The starting design is an antibody Fv that sits against a contact-dependent growth inhibition system immunity protein from Burkholderiales.

Target: MLDFWGGSVMGVHRILRCLFSACLNQDFDLIFGTADDAIRAFFDHGSRDEVLAAIEEIRAIVNMNLQESEAQKLILEDLGSCYYYPADWPSAALWLNHVVGLLGG

Starting design: VH: EVQLVQSGAEVKKPGDSLKISCKGSGYTFTKYQIGWVRQKPGKGLEWMGIIYPENSITRYSPSSLGQVSISVDKSISTAYLQWSSLKASDTAMYYCARYLLRRAGRRYYLLLDYWGQGTLVTVSS VL: QSVLTQPPSVSAAPGQKVTISCSGSNSNIGGRVFSWYQQLPETAPKLLIYENRPRPSGIPDRFSGSKSGTSATLGITGLQTGDEADYYCGTWLGSGGSGVFGTGTKVTVL

Predicted structure:
Amino acid sequence: MLDFWGGSVMGVHRILRCLFSACLNQDFDLIFGTADDAIRAFFDHGSRDEVLAAIEEIRAIVNMNLQESEAQKLILEDLGSCYYYPADWPSAALWLNHVVGLLGG
Amino acid sequence: EVQLVQSGAEVKKPGDSLKISCKGSGYTFTKYQIGWVRQKPGKGLEWMGIIYPENSITRYSPSSLGQVSISVDKSISTAYLQWSSLKASDTAMYYCARYLLRRAGRRYYLLLDYWGQGTLVTVSS
Amino acid sequence: QSVLTQPPSVSAAPGQKVTISCSGSNSNIGGRVFSWYQQLPETAPKLLIYENRPRPSGIPDRFSGSKSGTSATLGITGLQTGDEADYYCGTWLGSGGSGVFGTGTKVTVL
């Protein structure tokens, strides 16, 4: 069975979903140390194409100008980040731009 | 050059406390998790737990939880395995080993790339 | 807790091939990456194979790994007396999980 690409809810933010599920999972502090270190591991081990795609997906989210409650649901529930960014960051946009910086964007 | 050097063999009695050590060298100690693995006489390998020295986050196997304590001293690149009250059933060889983080496809996983020489702990009356 | 089952022993003559299976008792082990460890008599284990690949520096090409479904296999070709050892598979059970080792397989060279 082939994964469906583009247009579907399953295809939206595909690379970022992978990044968050693989790197910001419930064990991220045991596996990587900090959320920033988890993102750095993705940068270090990911292909150039993956990293660039992640940056593009993040920027698309930031450009949606979501209400903060909508952004929290997207990041923490739909994309599955176990890192609770609201404890350390005043907004999703600020945190996501920080993530872009860690990815070299 | 990566080395994990463990403390020497121990002969103890039931009820004794014990703390054994595992000193890492040849790498940045705080950047790799340390696992503890036991091997009872004539038996296979049994995972006991893991610690990430950077933040001291630990996880224990069900059989080890509440029975033993894993800790680190980052300043001397040393991990510890500690019992407050040994039992005869704790007689085993204890290995520390370093975890290596790898990626396969979209999954990250951990494997043990360097092992200590082992510390034999004998608990008998 | 999940168990990785291996045959207790395998044996073959020098120069022959042996295979060692490693399988989980439940479907949640599927999709995991398996590593293989060799424990020579009276020594500490050492990492032999991960990701179907040889192997840290110094491990001969005779050692290979493969995976099918929820099962992993270690292959040893050109069997030598120095290969007599116990072999363990291992995996990390993913997020919220733990490390686990297989039950171990003794390889005997006839």
């Amino acid at each position: 069975m082939l994964d469906f690409w583009g247009g579907s809810v399953m295809g939206v933010h595909r690379i970022l979903r992978c990044l968050f599920s693989a790197c910001l999972n419930q064990d991220f502090d045991l596996i990587f140390g900090t959320a920033d270190d988890a993102i750095r591991a993705f940068f270090d081990h990911g292909s150039r194409d993956e990293v660039l795609a992640a940056i593009e997906e993040i920027r698309a989210i930031v450009n949606m100008n979501l209400q903060e409650s909508e952004a929290q649901k997207l990041i923490l529930e739909d994309l599955g980040s176990c890192y609770y960014y609201p404890a350390d960051w005043p907004s999703a946009a600020l945190w996501l731009n920080h993530v872009v910086g860690l990815l070299g964007g | 050059e990566v080395q994990l050097v463990q403390s020497g063999a121990e002969v103890k009695k039931p009820g004794d406390s014990l703390k054994i050590s595992c000193k890492g060298s040849g790498y940045t100690f705080t950047k790799y998790q340390i696992g503890w693995v036991r091997q009872k006489p004539g038996k296979g390998l049994e995972w006991m737990g893991i610690i990430y020295p950077e933040n001291s986050i630990t996880r224990y196997s069900p059989s080890s939880l509440g029975q033993v304590s894993i800790s680190v001293d980052k300043s001397i690149s040393t991990a510890y395995l500690q019992w407050s009250s040994l039992k005869a059933s704790d007689t085993a060889m204890y290995y520390c080993a370093r975890y290596l983080l790898r990626r396969a496809g979209r999954r990250y996983y951990l494997l043990l790339d360097y092992w200590g020489q082992g510390t034999l702990v004998t608990v008998s009356s | 807790q999940s168990v990785l089952t291996q045959p207790p022993s395998v044996s073959a003559a020098p120069g022959q091939k042996v295979t060692i299976s490693c399988s989980g008792s439940n479907s949640n082990i599927g999709g995991r990456v398996f590593s293989w460890y060799q424990q020579l008599p009276e020594t500490a284990p050492k990492l032999l194979i991960y990701e179907n690949r040889p192997r840290p520096s110094g491990i001969p090409d005779r050692f290979s790994g493969s995976k099918s479904g929820t099962s992993a296999t270690l292959g040893i070709t050109g069997l030598q007396t120095g290969d007599e050892a116990d072999y363990y598979c291992g995996t990390w059970l993913g997020s919220g999980g733990s490390g686990v080792f297989g039950t171990g397989t003794k390889v005997t060279v006839l």

All structures and binding changes described here are computational predictions, not observations. Binder residues are marked HC (heavy chain) or LC (light chain), unmarked residues are the target's, and numbering is sequential along each chain.

HC Gln33 and the CDR-H2 loop gather around the target's Leu30. CDR-H3 reaches Phe32 and the helices bearing Cys18 and His45, while CDR-L3 meets Asn25 through Asp27. This design is the current lead until a variant beats it.

Step 1. HC Tyr52 rests against Leu30, Phe32 and Gly33 and hydrogen-bonds to the Phe32 backbone. Is it true that HC Tyr52 to Asp makes binding poorer?

Result: Yes, predicted binding is far poorer, and no reliable pose emerges. A short, charged side chain probably cannot replace the ring on this nonpolar patch.

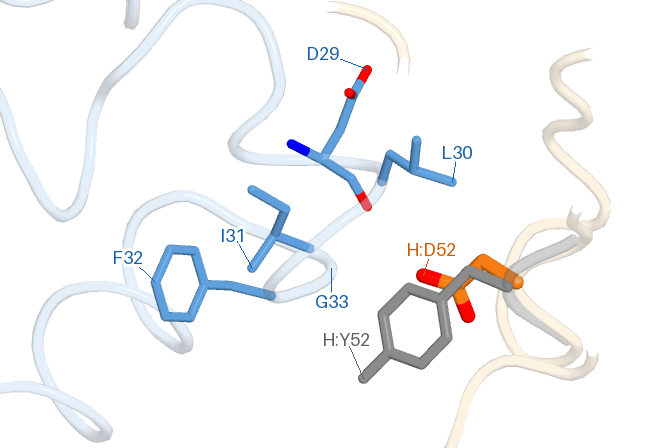
HC Tyr52 (gray) to Asp (orange), overlaid on the earlier pose, with target residues Asp29 through Gly33 in blue. Here and below, any dashes link polar atoms that lie close in one sampled model; only those that persist from model to model count as bonds in the text.

Step 2. HC Arg106 touches Cys18 and lies near the similarly charged Arg14. What happens to binding with HC Arg106 to Gly?

Result: Predicted binding stays about the same, and the current lead stands. Glycine only grazes Ala22, so lost packing may offset relief from repulsion.

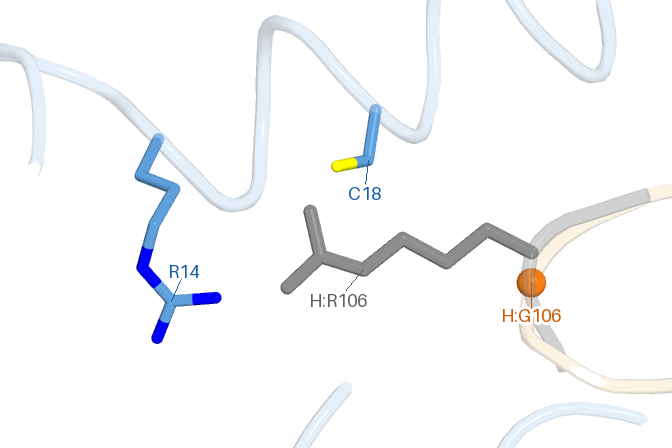
HC Arg106 to Gly, with Arg14 and Cys18.

Step 3. At the same spot beside Cys18, does HC Arg106 to Phe gain or lose affinity?

Result: It gains predicted affinity and becomes the current lead. The ring contacts Ile15, Cys18, Phe42 and Glu50. Filling this largely hydrophobic site apparently outweighs the loss of HC Tyr52's hydrogen bond, and LC Ser95 also gains one to Gln26.

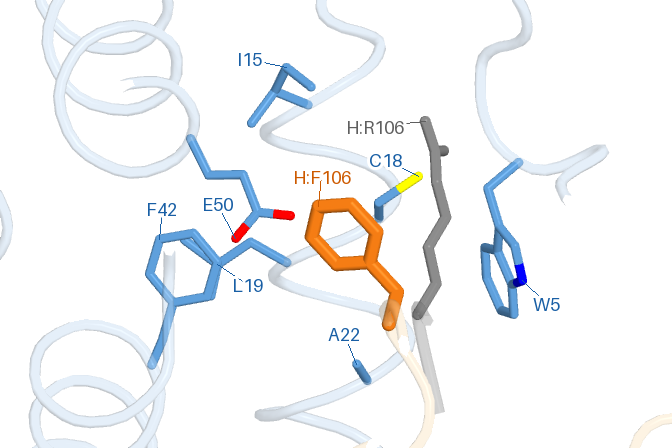
HC Arg106 to Phe, with Ile15, Cys18, Phe42 and Glu50.

Step 4. HC Gln33 hydrogen-bonds to the Leu30 and Ile31 backbone, HC Arg59 pairs with Asp27, and HC Tyr52 and HC Phe106 cover their nonpolar patches. Does combining HC Gln33 to Leu, HC Tyr52 to Asn, HC Arg59 to Met and HC Phe106 to Ile weaken the interaction?

Result: Yes, the modelled interaction weakens greatly, and the set is dropped. Without a dependable pose, no single mutation can be blamed.

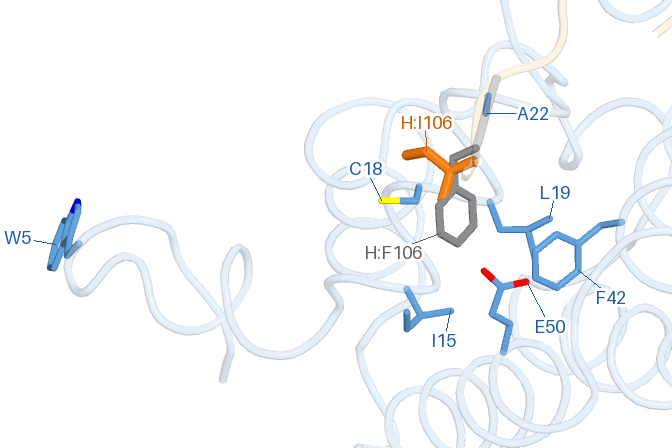
HC Phe106 to Ile, with Ile15, Cys18 and Phe42.

Step 5. HC Ile57 touches Asp29 and Leu30, while HC Arg103 contacts Phe42 and His45 and forms a salt bridge with Glu50. HC Ile57 to Ser plus HC Arg103 to Tyr: keep or toss?

Result: Keep both; predicted binding improves. Serine still touches Leu30, and tyrosine meets Phe32, Ala41 and His45. HC Tyr108 trades Ala22 and Cys23 for Ile31. Nonpolar packing may repay the lost salt bridge, though either mutation could be responsible.

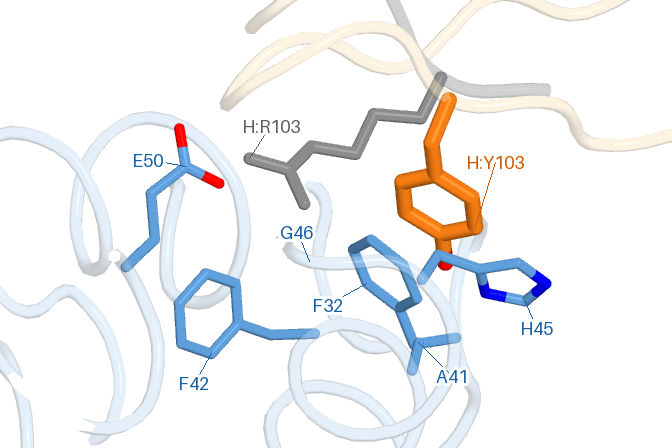
HC Arg103 to Tyr, with Phe32, Ala41, His45 and Glu50.

Step 6. With that tyrosine against Phe32, Ala41 and His45, does the HC Tyr103 to Leu variant bind less or more avidly?

Result: About equally avidly, by prediction, so tyrosine stays. Leucine reaches the same residues, suggesting that nonpolar bulk suffices here.

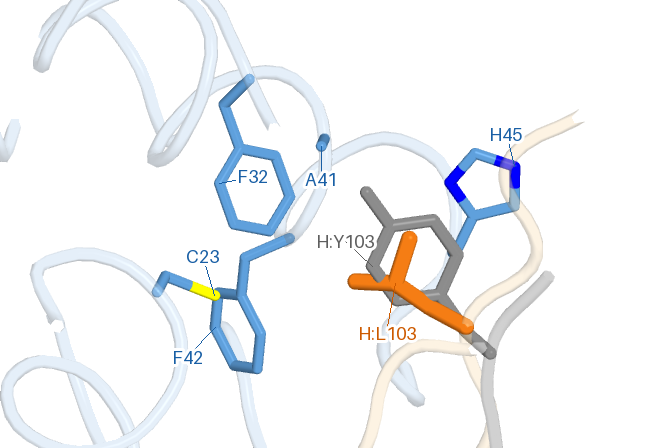
HC Tyr103 to Leu, with Phe32, Ala41 and His45.

Step 7. HC Leu110 only brushes Ile31. Would a colleague be justified in expecting poorer binding from HC Leu110 to Ile?

Result: Yes, computed binding falls, and leucine stays. Isoleucine also brushes Ile31, but HC Leu101 loses contact with Phe32. Branching nearer the backbone may disturb the loop.

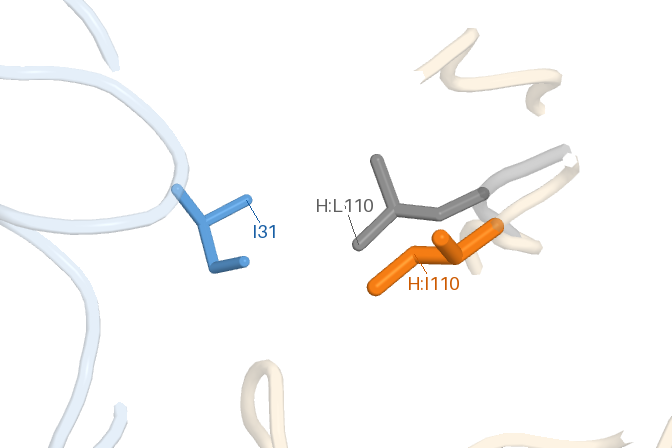
HC Leu110 to Ile, with Ile31.

Step 8. HC Gly105 makes glancing contact with Glu50. What does HC Gly105 to Thr do to binding?

Result: Predicted binding decreases sharply, with no trustworthy pose, so glycine remains. Its slight contact does not explain this; perhaps the loop needs a backbone shape that glycine permits.

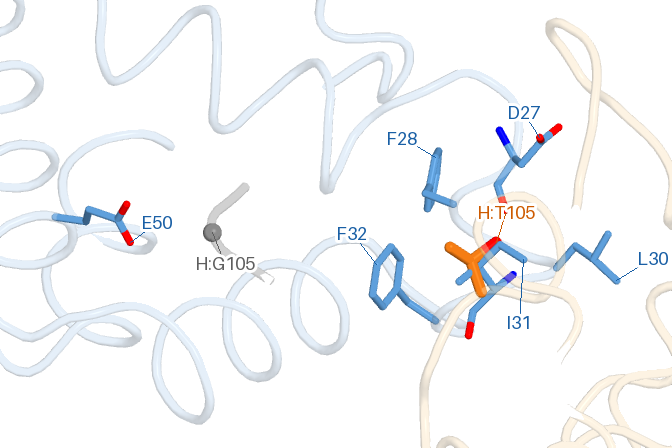
HC Gly105 to Thr, overlaid on the earlier pose, with Leu30, Phe32 and Glu50.

Step 9. HC Gln33 and HC Tyr52 hold the stretch from Leu30 to Gly33, HC Leu101 touches Ile31 and Phe32, and HC Tyr108 touches Ile31. Is affinity gained or lost with HC Gln33 to Phe, HC Tyr52 to Ile, HC Leu101 to Val and HC Tyr108 to Phe?

Result: Much predicted affinity is lost, and the set is discarded. The pose is uncertain. Phenylalanine cannot supply glutamine's hydrogen bonds, but that is only one possible cause.

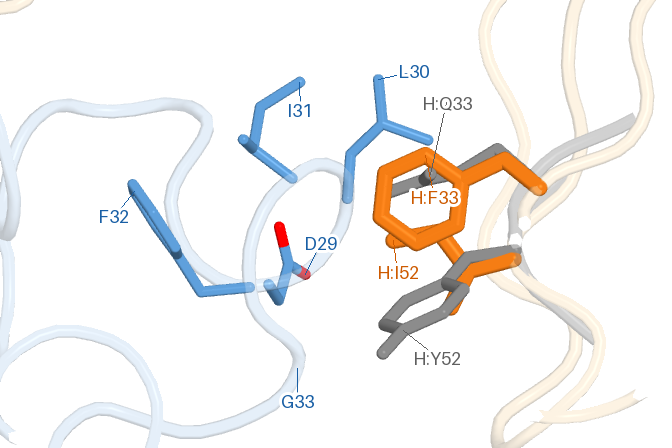
HC Tyr52 to Ile and HC Gln33 to Phe, overlaid on the earlier pose, with Asp29 through Gly33.

Step 10. HC Phe106 now nestles among Ile15, Cys18, Leu19, Phe42 and Glu50. Does HC Phe106 to Gly weaken the interaction?

Result: Yes, the computed interaction weakens, and phenylalanine stays. Glycine merely skims Ala22, and neighbouring tyrosines change partners. Emptying the hydrophobic site is the likely cost.

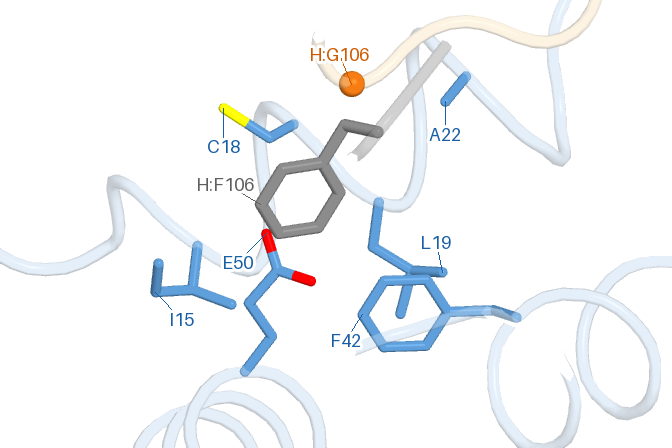
HC Phe106 to Gly, with Ile15, Cys18, Leu19 and Phe42.

Step 11. HC Tyr108 leans on Ile31. HC Tyr108 to Trp: keep or toss?

Result: Keep; modelled binding improves. Tryptophan spans Ala22, Cys23, Phe32, Ala41 and His45, while HC Tyr103 shifts to Phe42 and Gly46 and hydrogen-bonds to Glu50. The broader ring probably covers this mostly nonpolar surface more fully.

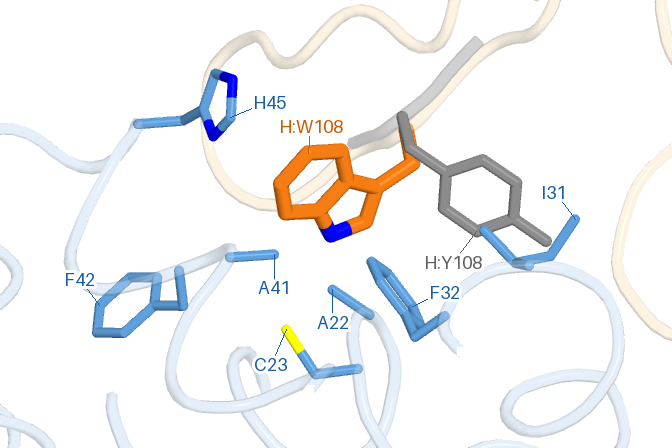
HC Tyr108 to Trp, with Ala22, Cys23, Phe32 and His45.

Step 12. HC Leu101 touches Ile31 and Phe32, HC Tyr103 bonds to Glu50, and the LC Gly96 backbone bonds to Asp27, which LC Gly97 grazes. Is binding less or more avid with HC Leu101 to Gly, HC Tyr103 to Phe, LC Gly96 to Ser and LC Gly97 to Ser?

Result: Far less avid, by prediction, so none is kept. No credible pose is found. Lost packing, a missing hydroxyl or a stiffer CDR-L3 could each contribute.

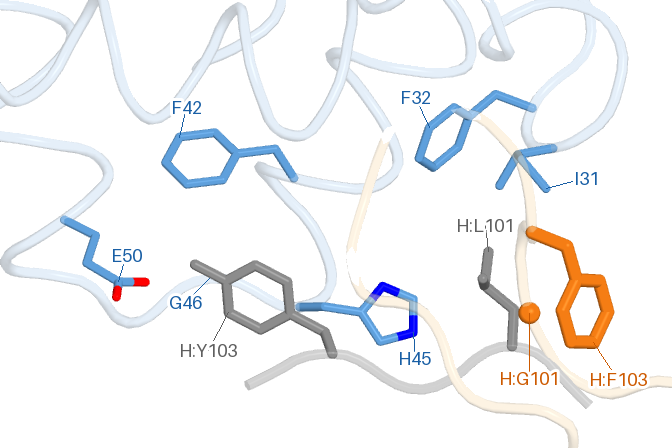
HC Tyr103 to Phe and HC Leu101 to Gly, overlaid on the earlier pose, with Ile31, Phe32, His45 and Glu50.

Step 13. HC Trp108 covers the surface around Cys23, Phe32 and Ala41. Is it true that the HC Trp108 to Arg variant binds more poorly than the current lead?

Result: Yes, it is expected to bind far more poorly and is dropped. Its placement is unresolved, but burying a charge here is plausibly costly.

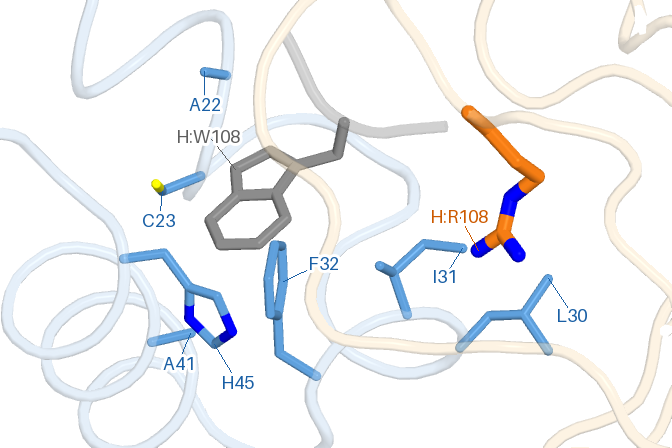
HC Trp108 to Arg, overlaid on the earlier pose, with Cys23, Phe32 and Ala41.

Step 14. HC Trp108 still covers that surface. LC Trp92 grazes Leu30, LC Leu93 has no lasting contact, and LC Ser95 bonds to Gln26. What happens with HC Trp108 to Tyr, LC Trp92 to Asp, LC Leu93 to Tyr and LC Ser95 to Thr?

Result: Predicted binding increases, making this the current lead. HC Tyr108 retains tryptophan's contacts and adds hydrogen bonds to His45 and the Ala41 and Phe42 backbone. LC Tyr93 lies against Asp27 and Leu30, while LC Asp92 and LC Thr95 find no consistent partner. Asp29 gains a hydrogen bond from HC Ser57 and a salt bridge from HC Arg59. These additions may all help, but no mutation earns sole credit.

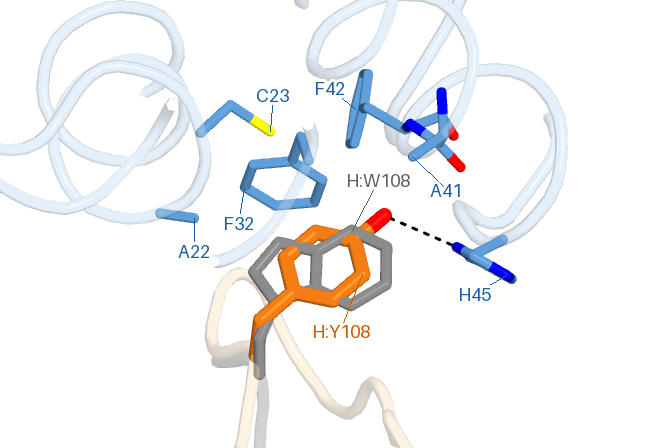
HC Trp108 to Tyr, with Ala41, Phe42 and His45.

Step 15. HC Phe106 still contacts Ile15, Cys18, Leu19, Phe42 and Glu50. Does HC Phe106 to Leu gain or lose affinity?

Result: It loses predicted affinity, so phenylalanine remains. Leucine touches Phe42, Gly46 and Glu50 but misses Ile15, Cys18 and Leu19, suggesting that reach matters alongside hydrophobicity.

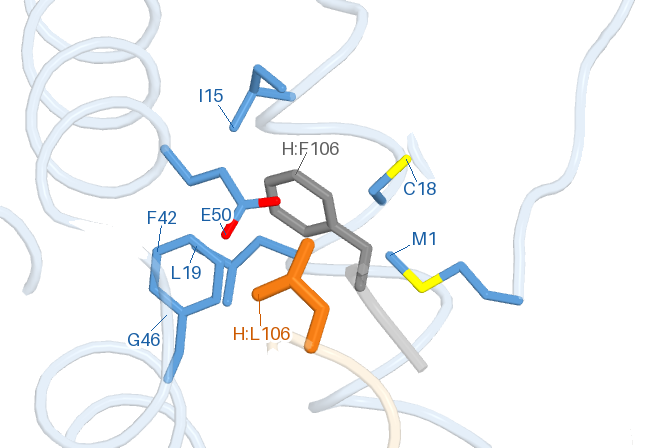
HC Phe106 to Leu, with Ile15, Leu19, Phe42 and Gly46.

The best design comes from step 14 and is predicted to bind far better than the start, with a confidently modelled interface. It carries HC Ser57, HC Tyr103, HC Phe106, LC Asp92, LC Tyr93 and LC Thr95.

Final design: VH: EVQLVQSGAEVKKPGDSLKISCKGSGYTFTKYQIGWVRQKPGKGLEWMGIIYPENSSTRYSPSSLGQVSISVDKSISTAYLQWSSLKASDTAMYYCARYLLRYAGFRYYLLLDYWGQGTLVTVSS VL: QSVLTQPPSVSAAPGQKVTISCSGSNSNIGGRVFSWYQQLPETAPKLLIYENRPRPSGIPDRFSGSKSGTSATLGITGLQTGDEADYYCGTDYGTGGSGVFGTGTKVTVL

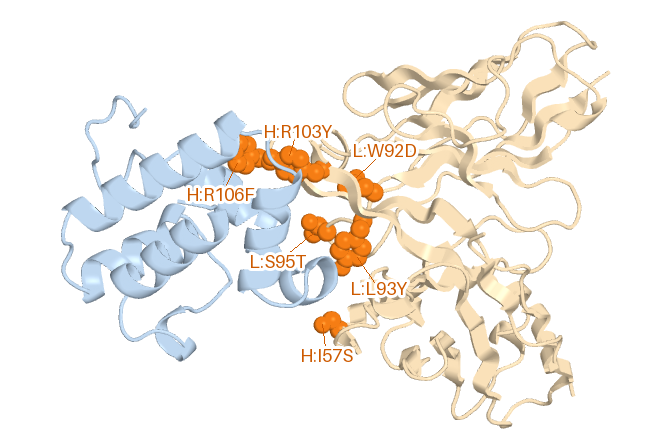
The final complex, with the target pale blue, the binder pale orange and mutated side chains as orange spheres.

Against this target, the predictions favor large, uncharged CDR-H3 side chains facing the helices: phenylalanine at HC 106, tyrosine or tryptophan at HC 108, and tyrosine or possibly leucine at HC 103. Around Leu30, they favor retaining HC Tyr52. The backbone hydrogen bonds from HC Gln33, the positive charge of HC Arg59 and the packing of HC Leu101 and LC Tyr93 also look useful, though these positions change only in groups. The predictions argue against aspartate at HC 52, arginine at HC 108 and smaller residues at HC 106, and for preserving HC Gly105 and HC Leu110, however little they touch the target.